Nanobody swaps against a tick erythroferrone-like protein

The target is an erythroferrone-like protein from ticks of the subfamily Rhipicephalinae, and its 110 residues may be one domain of a longer chain. The binder is a 124-residue nanobody, numbered sequentially rather than by an antibody scheme. Every structure and every verdict on binding here comes from calculation, not measurement.

Target sequence: MFRAPLSGLYLFFATAFATRPTSARALRKQLETSANDASLLVCVNARCQKNLSLRTTSEFSDGEYTMSLAVNGPLMLRAGQVVSLWFHNRTPYQITIHEGSQFSGFLVGL

Starting nanobody: QVQLQESGGGLVQAGGSLRLSCAASGRTFSIFRMGWFRQAPGKEREFVAAIDWSGGSTYDADSVKGRFAISRDNAKNTVYLQMNSLKPEDTAVYYCAASNYAPIGGPGVQYNYWGQGTQVTVSS

In silico complex, binder last:
């Protein structure tokens, strides 16, 4: 997590590497009715609403068990606001976030 | 979407036991972290217990540690709260909650689905 020391414009960079089980059998109905995407989100004060967050969405391609997500962008912050990184799982799979995921940000201007 | 329905609340004497259930319907239950919260009249909603998606890790509030146990049965899409050694202070509406958001590299949980609640009343 990142706490803004000053009010201003910040630029954030986040990456995550996620995997799903390779041996799981899902019921056909579950696969047909479930979304197959997940999102990486940069949220302010743990509020992940569309206009208060950065987000990117990806899905597993056929035959793929891993996904790579990257989100970059600006957030206007007030001093003391907290920025945190979140994974929103809309797939029918239990997802593991692997070592190598990164989160950084810096003040660009006031 | 997931829909949550609590059951098993009621009136019980101090020192007694009660088991709450929360049935989930909709999307795949096994991807959700589950939790129980409670709200007494005139007080803010407070955390009681949480369980990860696999049931391997559980977390209890200090006020209920050793007395309450959360568990889950992913085959039945149900989470439970076993409440033992009940006290009048445990009187509250109990809420089941679910999350498919996971923090990366930080603390916290965002619960984005909530049940309607079930009343638990502990008489002295």
């Amino acid at each position: 997590m990142f706490r803004a020391p000053l009010s201003g414009l910040y630029l954030f960079f986040a990456t995550a590497f996620a995997t799903r089980p390779t041996s799981a059998r899902a019921l056909r109905k579950q696969l047909e009715t479930s979304a197959n995407d997940a999102s990486l989100l940069v949220c302010v004060n743990a509020r992940c609403q569309k206009n208060l967050s950065l987000r990117t969405t990806s899905e597993f391609s056929d035959g793929e068990y891993t996904m790579s997500l990257a989100v970059n962008g600006p957030l206007m912050l007030r001093a003391g606001q907290v920025v945190s990184l979140w994974f929103h799982n809309r797939t029918p799979y239990q997802i593991t976030i692997h070592e190598g995921s990164q989160f950084s940000g810096f003040l660009v201007g006031l | 979407q997931v829909q949550l329905q609590e059951s098993g609340g009621g009136l019980v004497q101090a020192g007694g036991s009660l088991r709450l259930s929360c049935a989930a319907s909709g999307r795949t239950f096994s991807i959700f972290r589950m939790g129980w919260f409670r709200q007494a009249p005139g007080k803010e909603r407070e955390f009681v217990a949480a369980i990860d998606w696999s049931g391997g890790s559980t977390y209890d509030a200090d006020s209920v540690k050793g007395r309450f146990a959360i568990s889950r049965d992913n085959a039945k899409n149900t989470v439970y709260l076993q409440m033992n050694s009940l006290k009048p202070e445990d009187t509250a509406v109990y809420y089941c909650a679910a999350s498919n958001y996971a923090p990366i590299g930080g603390p916290g949980v965002q619960y984005n689905y909530w049940g309607q609640g079930t009343q638990v009343t502990v008489s002295s």

The site centers on a target strand running from Leu85 to Asn89 and the following loop, Arg90 to Gln94. In the starting model, the nanobody's CDR3 pairs with that strand through backbone hydrogen bonds, while CDR1 and CDR2 meet the loop. Each mutant is compared with the baseline, the best design up to that point, beginning with the starting nanobody.

The first mutant is N100I+A102H+Q110E. The binder's Asn100 hydrogen bonds to target His88 and Asn89, Ala102 pairs with the Phe87 backbone, and Gln110 bonds to the Ala46 backbone while resting on Trp86. Computed binding drops steeply, and no reliable complex emerges. Losing both amides may remove useful hydrogen bonds, but the swaps cannot be judged separately.

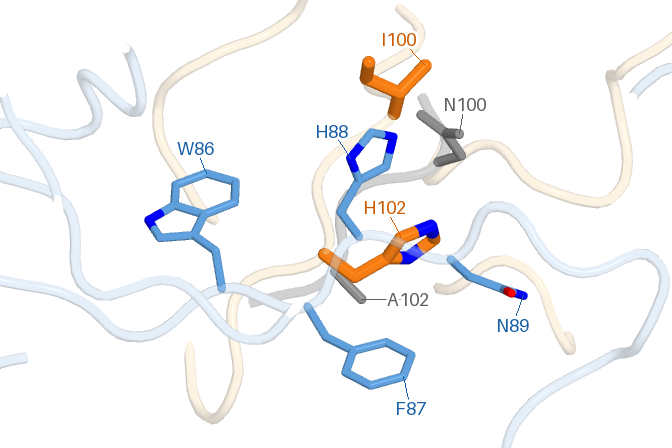
N100I and A102H beside target Trp86, Phe87, His88 and Asn89, with old side chains gray, new ones orange and target residues blue. In every panel, a dashed line is a polar contact in that particular model; only those that persist from model to model count as bonds in the text.

N100S+Y101R changes Asn100 along with binder Tyr101, which lies against target Trp86 and His88 and hydrogen bonds to the latter. The calculation strongly disfavors it and cannot place the nanobody with confidence. Both swaps alter contacts with His88, so either could be responsible.

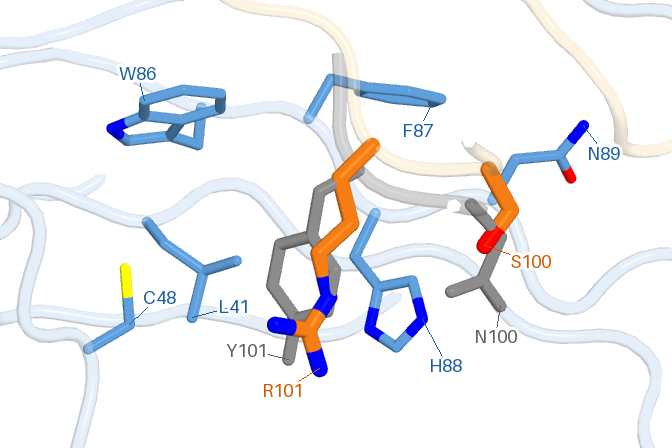
N100S and Y101R near target Trp86, Phe87, His88 and Asn89.

In S30Q+W53H+G108F, the binder gives up Ser30, whose backbone bonds to target Gln94, Trp53, which leans on the same residue, and Gly108, which grazes Trp86. This is a far poorer predicted binder. Its placement is uncertain, leaving no contacts to explain the loss.

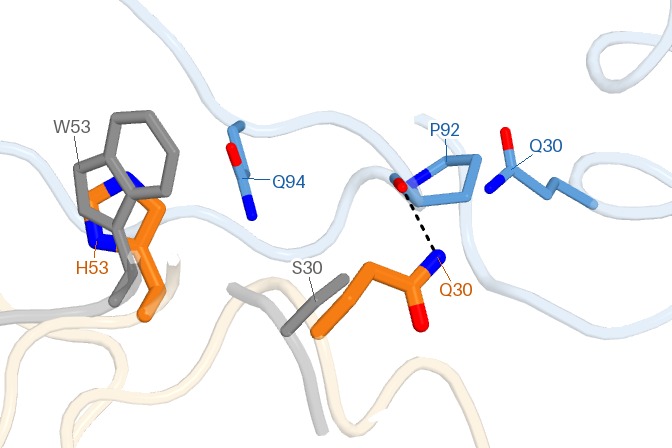
S30Q and W53H near target Gln30, Pro92 and Gln94.

W53T+N100Y+P103E replaces binder Trp53 at target Gln94, Asn100 at His88 and Asn89, and Pro103, which sits against Trp86. Computed binding falls sharply, with no dependable model of the complex. Tyrosine may be too bulky where the backbones pair, though the other swaps could matter as much.

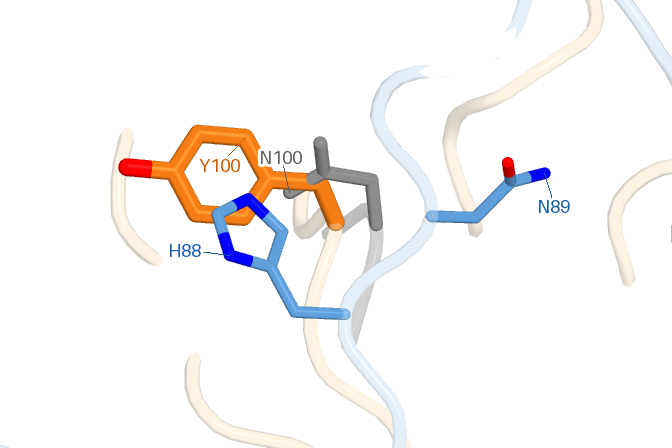
N100Y beside target His88 and Asn89.

Next comes R27I+T28D+I104K. Binder Arg27 bonds to the backbone of target Arg90, close to its like charge, and Thr28 brushes Gln30, Ser34 and Pro92. Ile104 pairs with the Leu85 backbone and nestles among Leu85, Phe87 and Ile97. The mutant is heavily disfavored by the calculation, and its position is unresolved. A lysine charge in that hydrophobic pocket is a plausible cause.

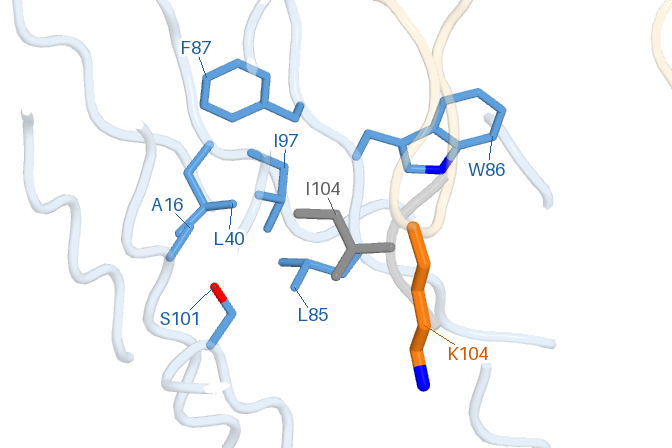
I104K among target Ala16, Leu40, Leu85, Phe87 and Ile97.

N100S alone shortens the binder side chain that hydrogen bonds at target His88 and Asn89. Computed binding goes far down, and no trustworthy complex forms. Serine may be too small or too loosely oriented to hold this end of the pairing. This swap could by itself account for the result of N100S+Y101R.

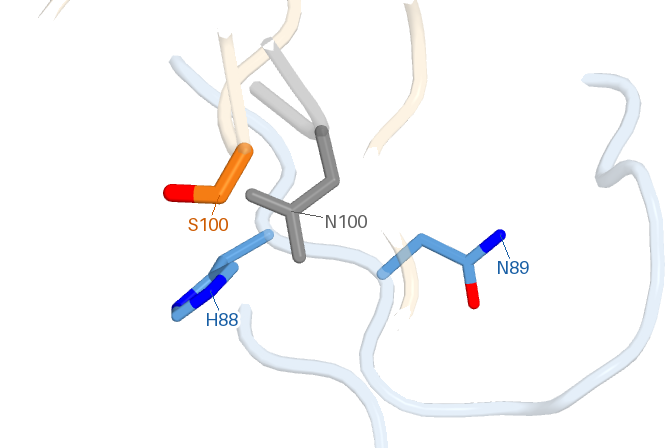
N100S next to target His88 and Asn89.

N100T+P103R+G108R changes the same asparagine, plus binder Pro103 and Gly108, which touch target Trp86 firmly and faintly, respectively. It is a better predicted binder and becomes the baseline. Thr100 keeps the His88 hydrogen bond and the backbone pairing with Asn89, and both arginines lie against Trp86. Binder Ser30 trades Gln94 for bonds to Asn89 and Thr91, and Phe29 meets Arg90, while Ile31 leaves Tyr93 and Tyr101 leaves Trp86. Unlike serine, threonine is branched and favors a strand shape, which may help. The arginines' long stems may also cover the tryptophan well, so no one swap earns the credit.

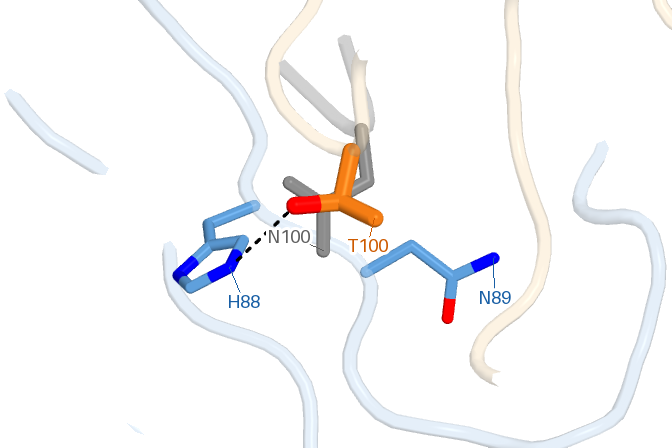
N100T alongside target His88 and Asn89.

W53F+R103M+I104S alters binder Trp53 at target Gln94, the new Arg103 on Trp86, and Ile104 in its pocket. The calculation disfavors it by a wide margin and settles on no clear arrangement. Serine would leave the pocket largely empty, a likely but unisolated cost.

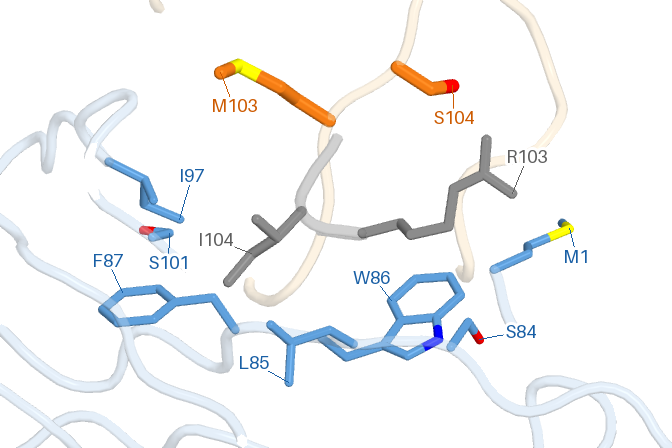
R103M and I104S, laid onto the baseline's pose, near target Leu85, Trp86, Phe87 and Ile97.

S30G+S54M+I104F removes binder Ser30, now bonded to target Asn89, Thr91 and Tyr93, together with Ser54, which skims Gln94, and the pocket residue Ile104. Computed binding is much lower. Phe104 keeps the backbone bond and reaches further, to target Ala16, Leu40 and Ser101, and Met54 rests on Gln94, but Gly30 only brushes Asn89. The lost serine bonds or a crowded pocket may outweigh the added contact.

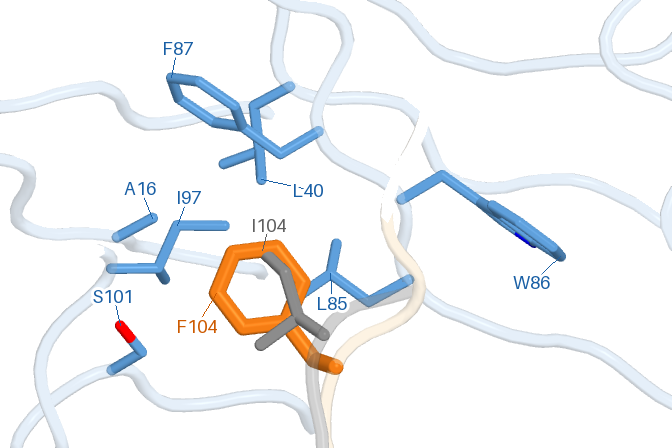
I104F surrounded by target Ala16, Leu40, Leu85, Phe87, Ile97 and Ser101.

Q110N trims one methylene from the binder glutamine that bonds to the target's Ala46 backbone and lies on Trp86. The result is a much poorer predicted binder with no convincing placement. Since the amide is retained, reach is probably what matters here.

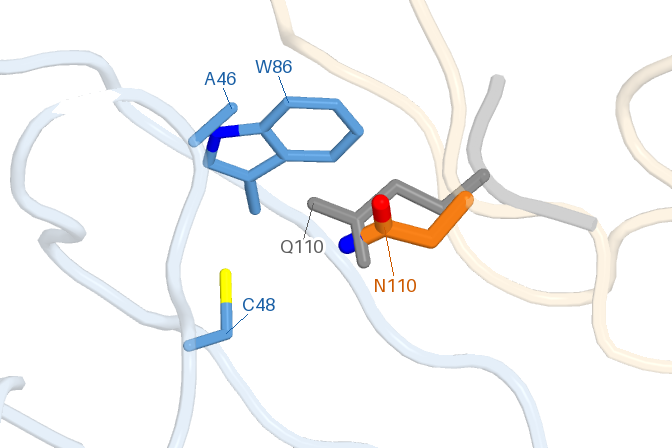
Q110N near target Ala46, Cys48 and Trp86.

Y101I replaces the binder tyrosine that now touches target Leu41 and His88 and hydrogen bonds to His88. Computed binding goes up, and the swap is carried forward. Ile101 forgoes the hydrogen bond and fits against Trp86 and His88, suggesting that a compact, strand-favoring hydrophobe suits these rings. CDR1 also adjusts: binder Arg27 gains bonds to the Ala35 and Arg90 backbones, Phe29 moves from Arg90 to Tyr93, and Ser30 loses its bonds to Asn89 and Thr91.

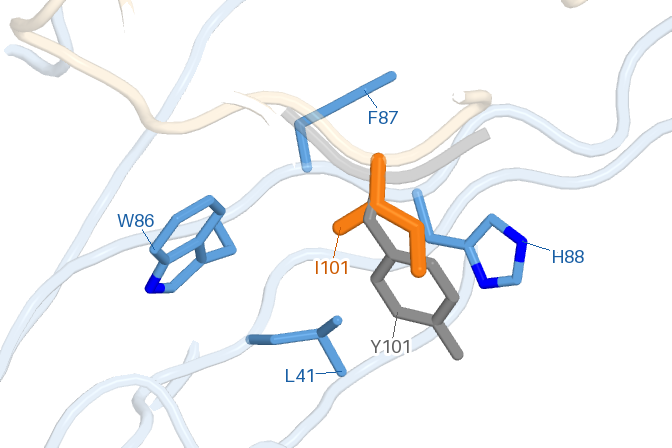
Y101I among target Leu41, Trp86, Phe87 and His88.

F29V+S30G+F32Y reworks CDR1, where binder Phe29 contacts target Tyr93 and Gln94, Ser30 contacts Asn89, and Phe32 covers Phe87, Asn89 and Ile97. It is strongly disfavored by the calculation. Val29 stays on the loop, but Gly30 hardly reaches Asn89 and Tyr32 retains only Asn89. The added hydroxyl may keep the ring off the hydrophobic patch, although S30G is also shared with an earlier poor mutant.

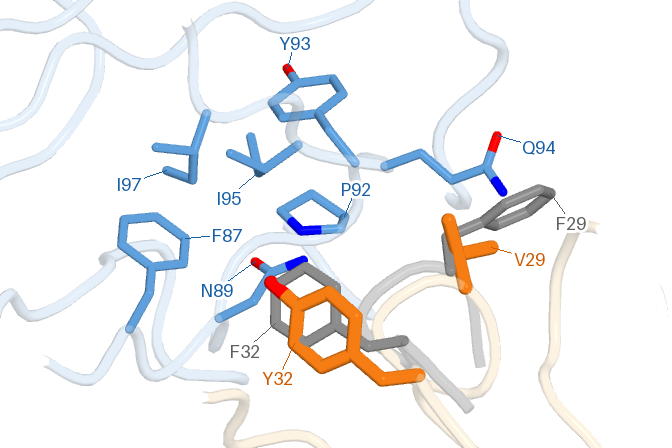
F29V and F32Y near target Phe87, Asn89, Tyr93, Gln94 and Ile97.

I104M changes only the binder isoleucine held by target Leu85, Trp86, Phe87 and Ile97. Computed binding goes down. Methionine keeps those contacts and the backbone bond and adds Ala16, so the contacts do not explain the decline. The pocket may prefer isoleucine's stiffer, branched shape.

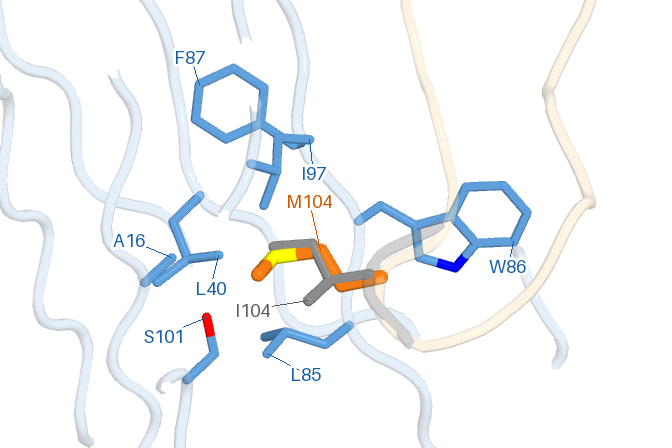
I104M within reach of target Ala16, Leu85, Trp86, Phe87 and Ile97.

R27Q+F32D replaces binder Arg27, which bonds to target Ser34, Ala35 and Arg90 and rests on Pro92, and Phe32 on the Phe87 and Ile97 patch. This predicted binder is far poorer, and the nanobody shifts on the target. Gln27 makes no lasting contact, while Asp32 touches His88 and forms a salt bridge with Arg90. That charge pair apparently cannot make up for the anchors lost.

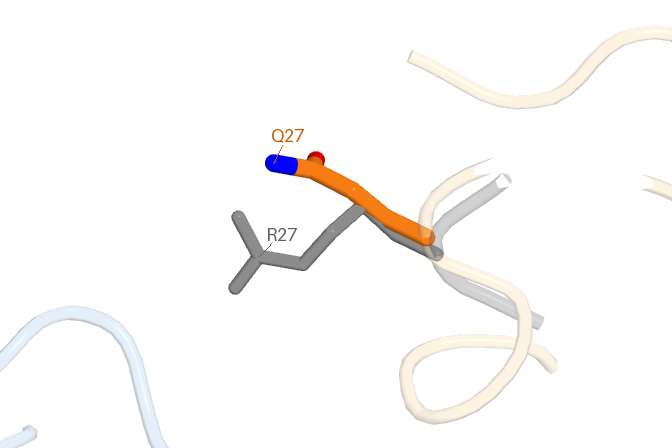
R27Q with the old binder laid onto the new pose, where no target residue is close enough to be drawn.

R27D+F29M+T100V changes that same arginine, binder Phe29 at target Tyr93 and Gln94, and Thr100 at His88 and Asn89. Computed binding drops a long way, leaving no credible complex. Aspartate cannot donate arginine's hydrogen bonds and valine lacks threonine's hydroxyl, and either loss could be costly.

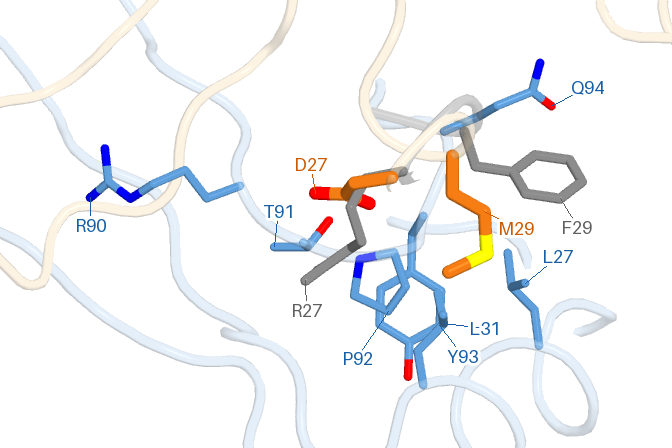
R27D and F29M, laid onto the baseline's pose, near target Arg90, Pro92, Tyr93 and Gln94.

S30E puts an acid in place of the binder serine resting on target Asn89. The calculation disfavors it. Glu30 bonds to Asn89 through its backbone and lies against Arg90 without forming a salt bridge, so the charge may go uncompensated in a spot better suited to a small residue.

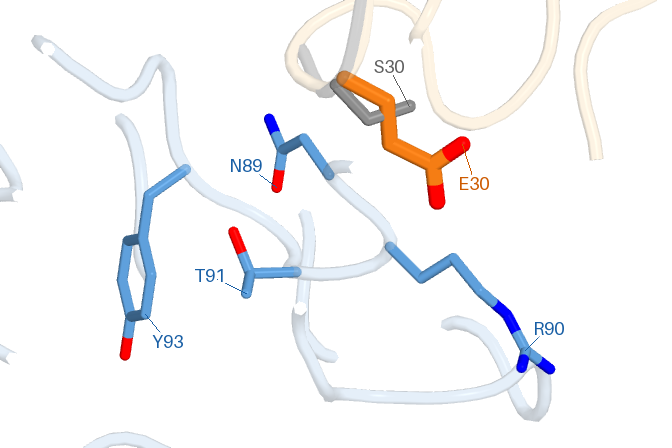
S30E beside target Asn89, Arg90, Thr91 and Tyr93.

F29S+A102K swaps binder Phe29, on target Tyr93 and Gln94, and Ala102, paired with the Phe87 backbone. It is favored by the calculation and becomes the baseline. Ser29 still touches Tyr93 and gains a backbone pairing with Gln94, while Lys102 simply keeps the Phe87 bond. Binder Phe32 loses touch with Ile97, and Ile104 with Trp86. The smaller serine may let the backbones approach, but its effect is not separated from the lysine's.

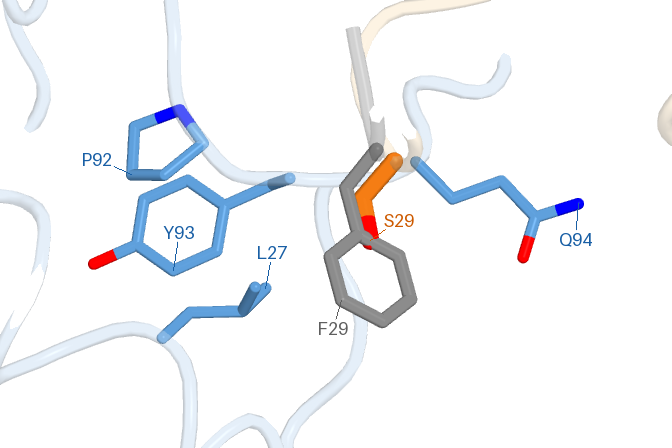
F29S near target Leu27, Pro92, Tyr93 and Gln94.

S29M+R103I replaces that serine at target Tyr93 and Gln94, along with binder Arg103 on Trp86. Computed binding falls greatly, and the complex cannot be modelled with confidence. Methionine may disturb the new backbone pairing, or isoleucine may cover the tryptophan less well.

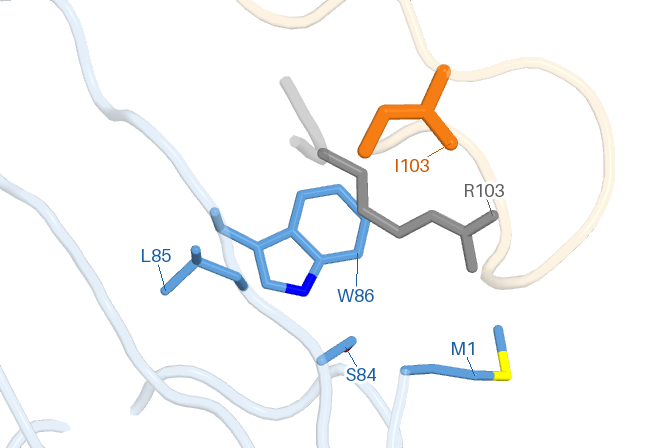
R103I, laid onto the baseline's pose, near target Met1, Ser84, Leu85 and Trp86.

The best design overall carries F29S+N100T+Y101I+A102K+P103R+G108R. It is a far better predicted binder than the start, with a confidently modelled interface.

Final nanobody: QVQLQESGGGLVQAGGSLRLSCAASGRTSSIFRMGWFRQAPGKEREFVAAIDWSGGSTYDADSVKGRFAISRDNAKNTVYLQMNSLKPEDTAVYYCAASTIKRIGGPRVQYNYWGQGTQVTVSS

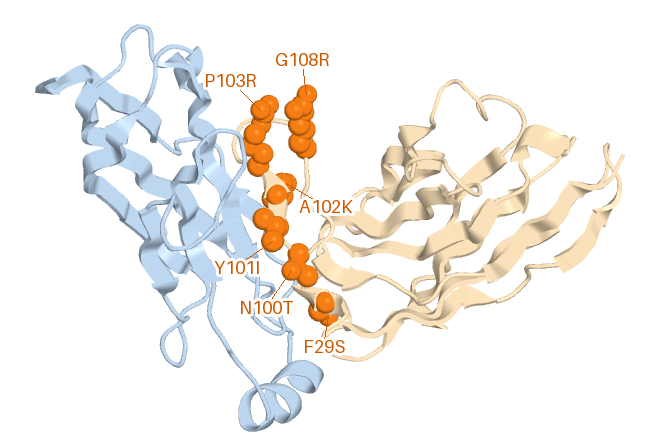
The whole final complex, with the target pale blue, the binder pale orange and the side chains that differ from the start as orange spheres.

The predictions favor a CDR3 that pairs with the target strand, with binder positions 100, 102 and 104 bonding to the backbones of Asn89, Phe87 and Leu85. They favor a hydrogen-bonding side chain at 100 for target His88, threonine in the best design, and isoleucine at both 101, against Trp86 and His88, and 104, in the hydrophobic pocket. Gln110 appears to need its full length to reach target Ala46. Lys102, Arg103 and Arg108 arrive only in combination; of their side chains, Arg103 alone has a clear final contact, on Trp86.

In CDR1, the predictions favor Arg27 donating hydrogen bonds around target Ser34, Ala35 and Arg90, small serines at 29 and 30 along the loop, and Phe32 against Phe87 and Asn89. The swaps to avoid on the clearest evidence, each computed alone, are N100S, Q110N, I104M and S30E. Combined swaps also argue against glycine at 30, polar residues at 32 or 104, and giving up Arg27. Extra contacts or a new salt bridge do not by themselves make a better predicted binder against this target.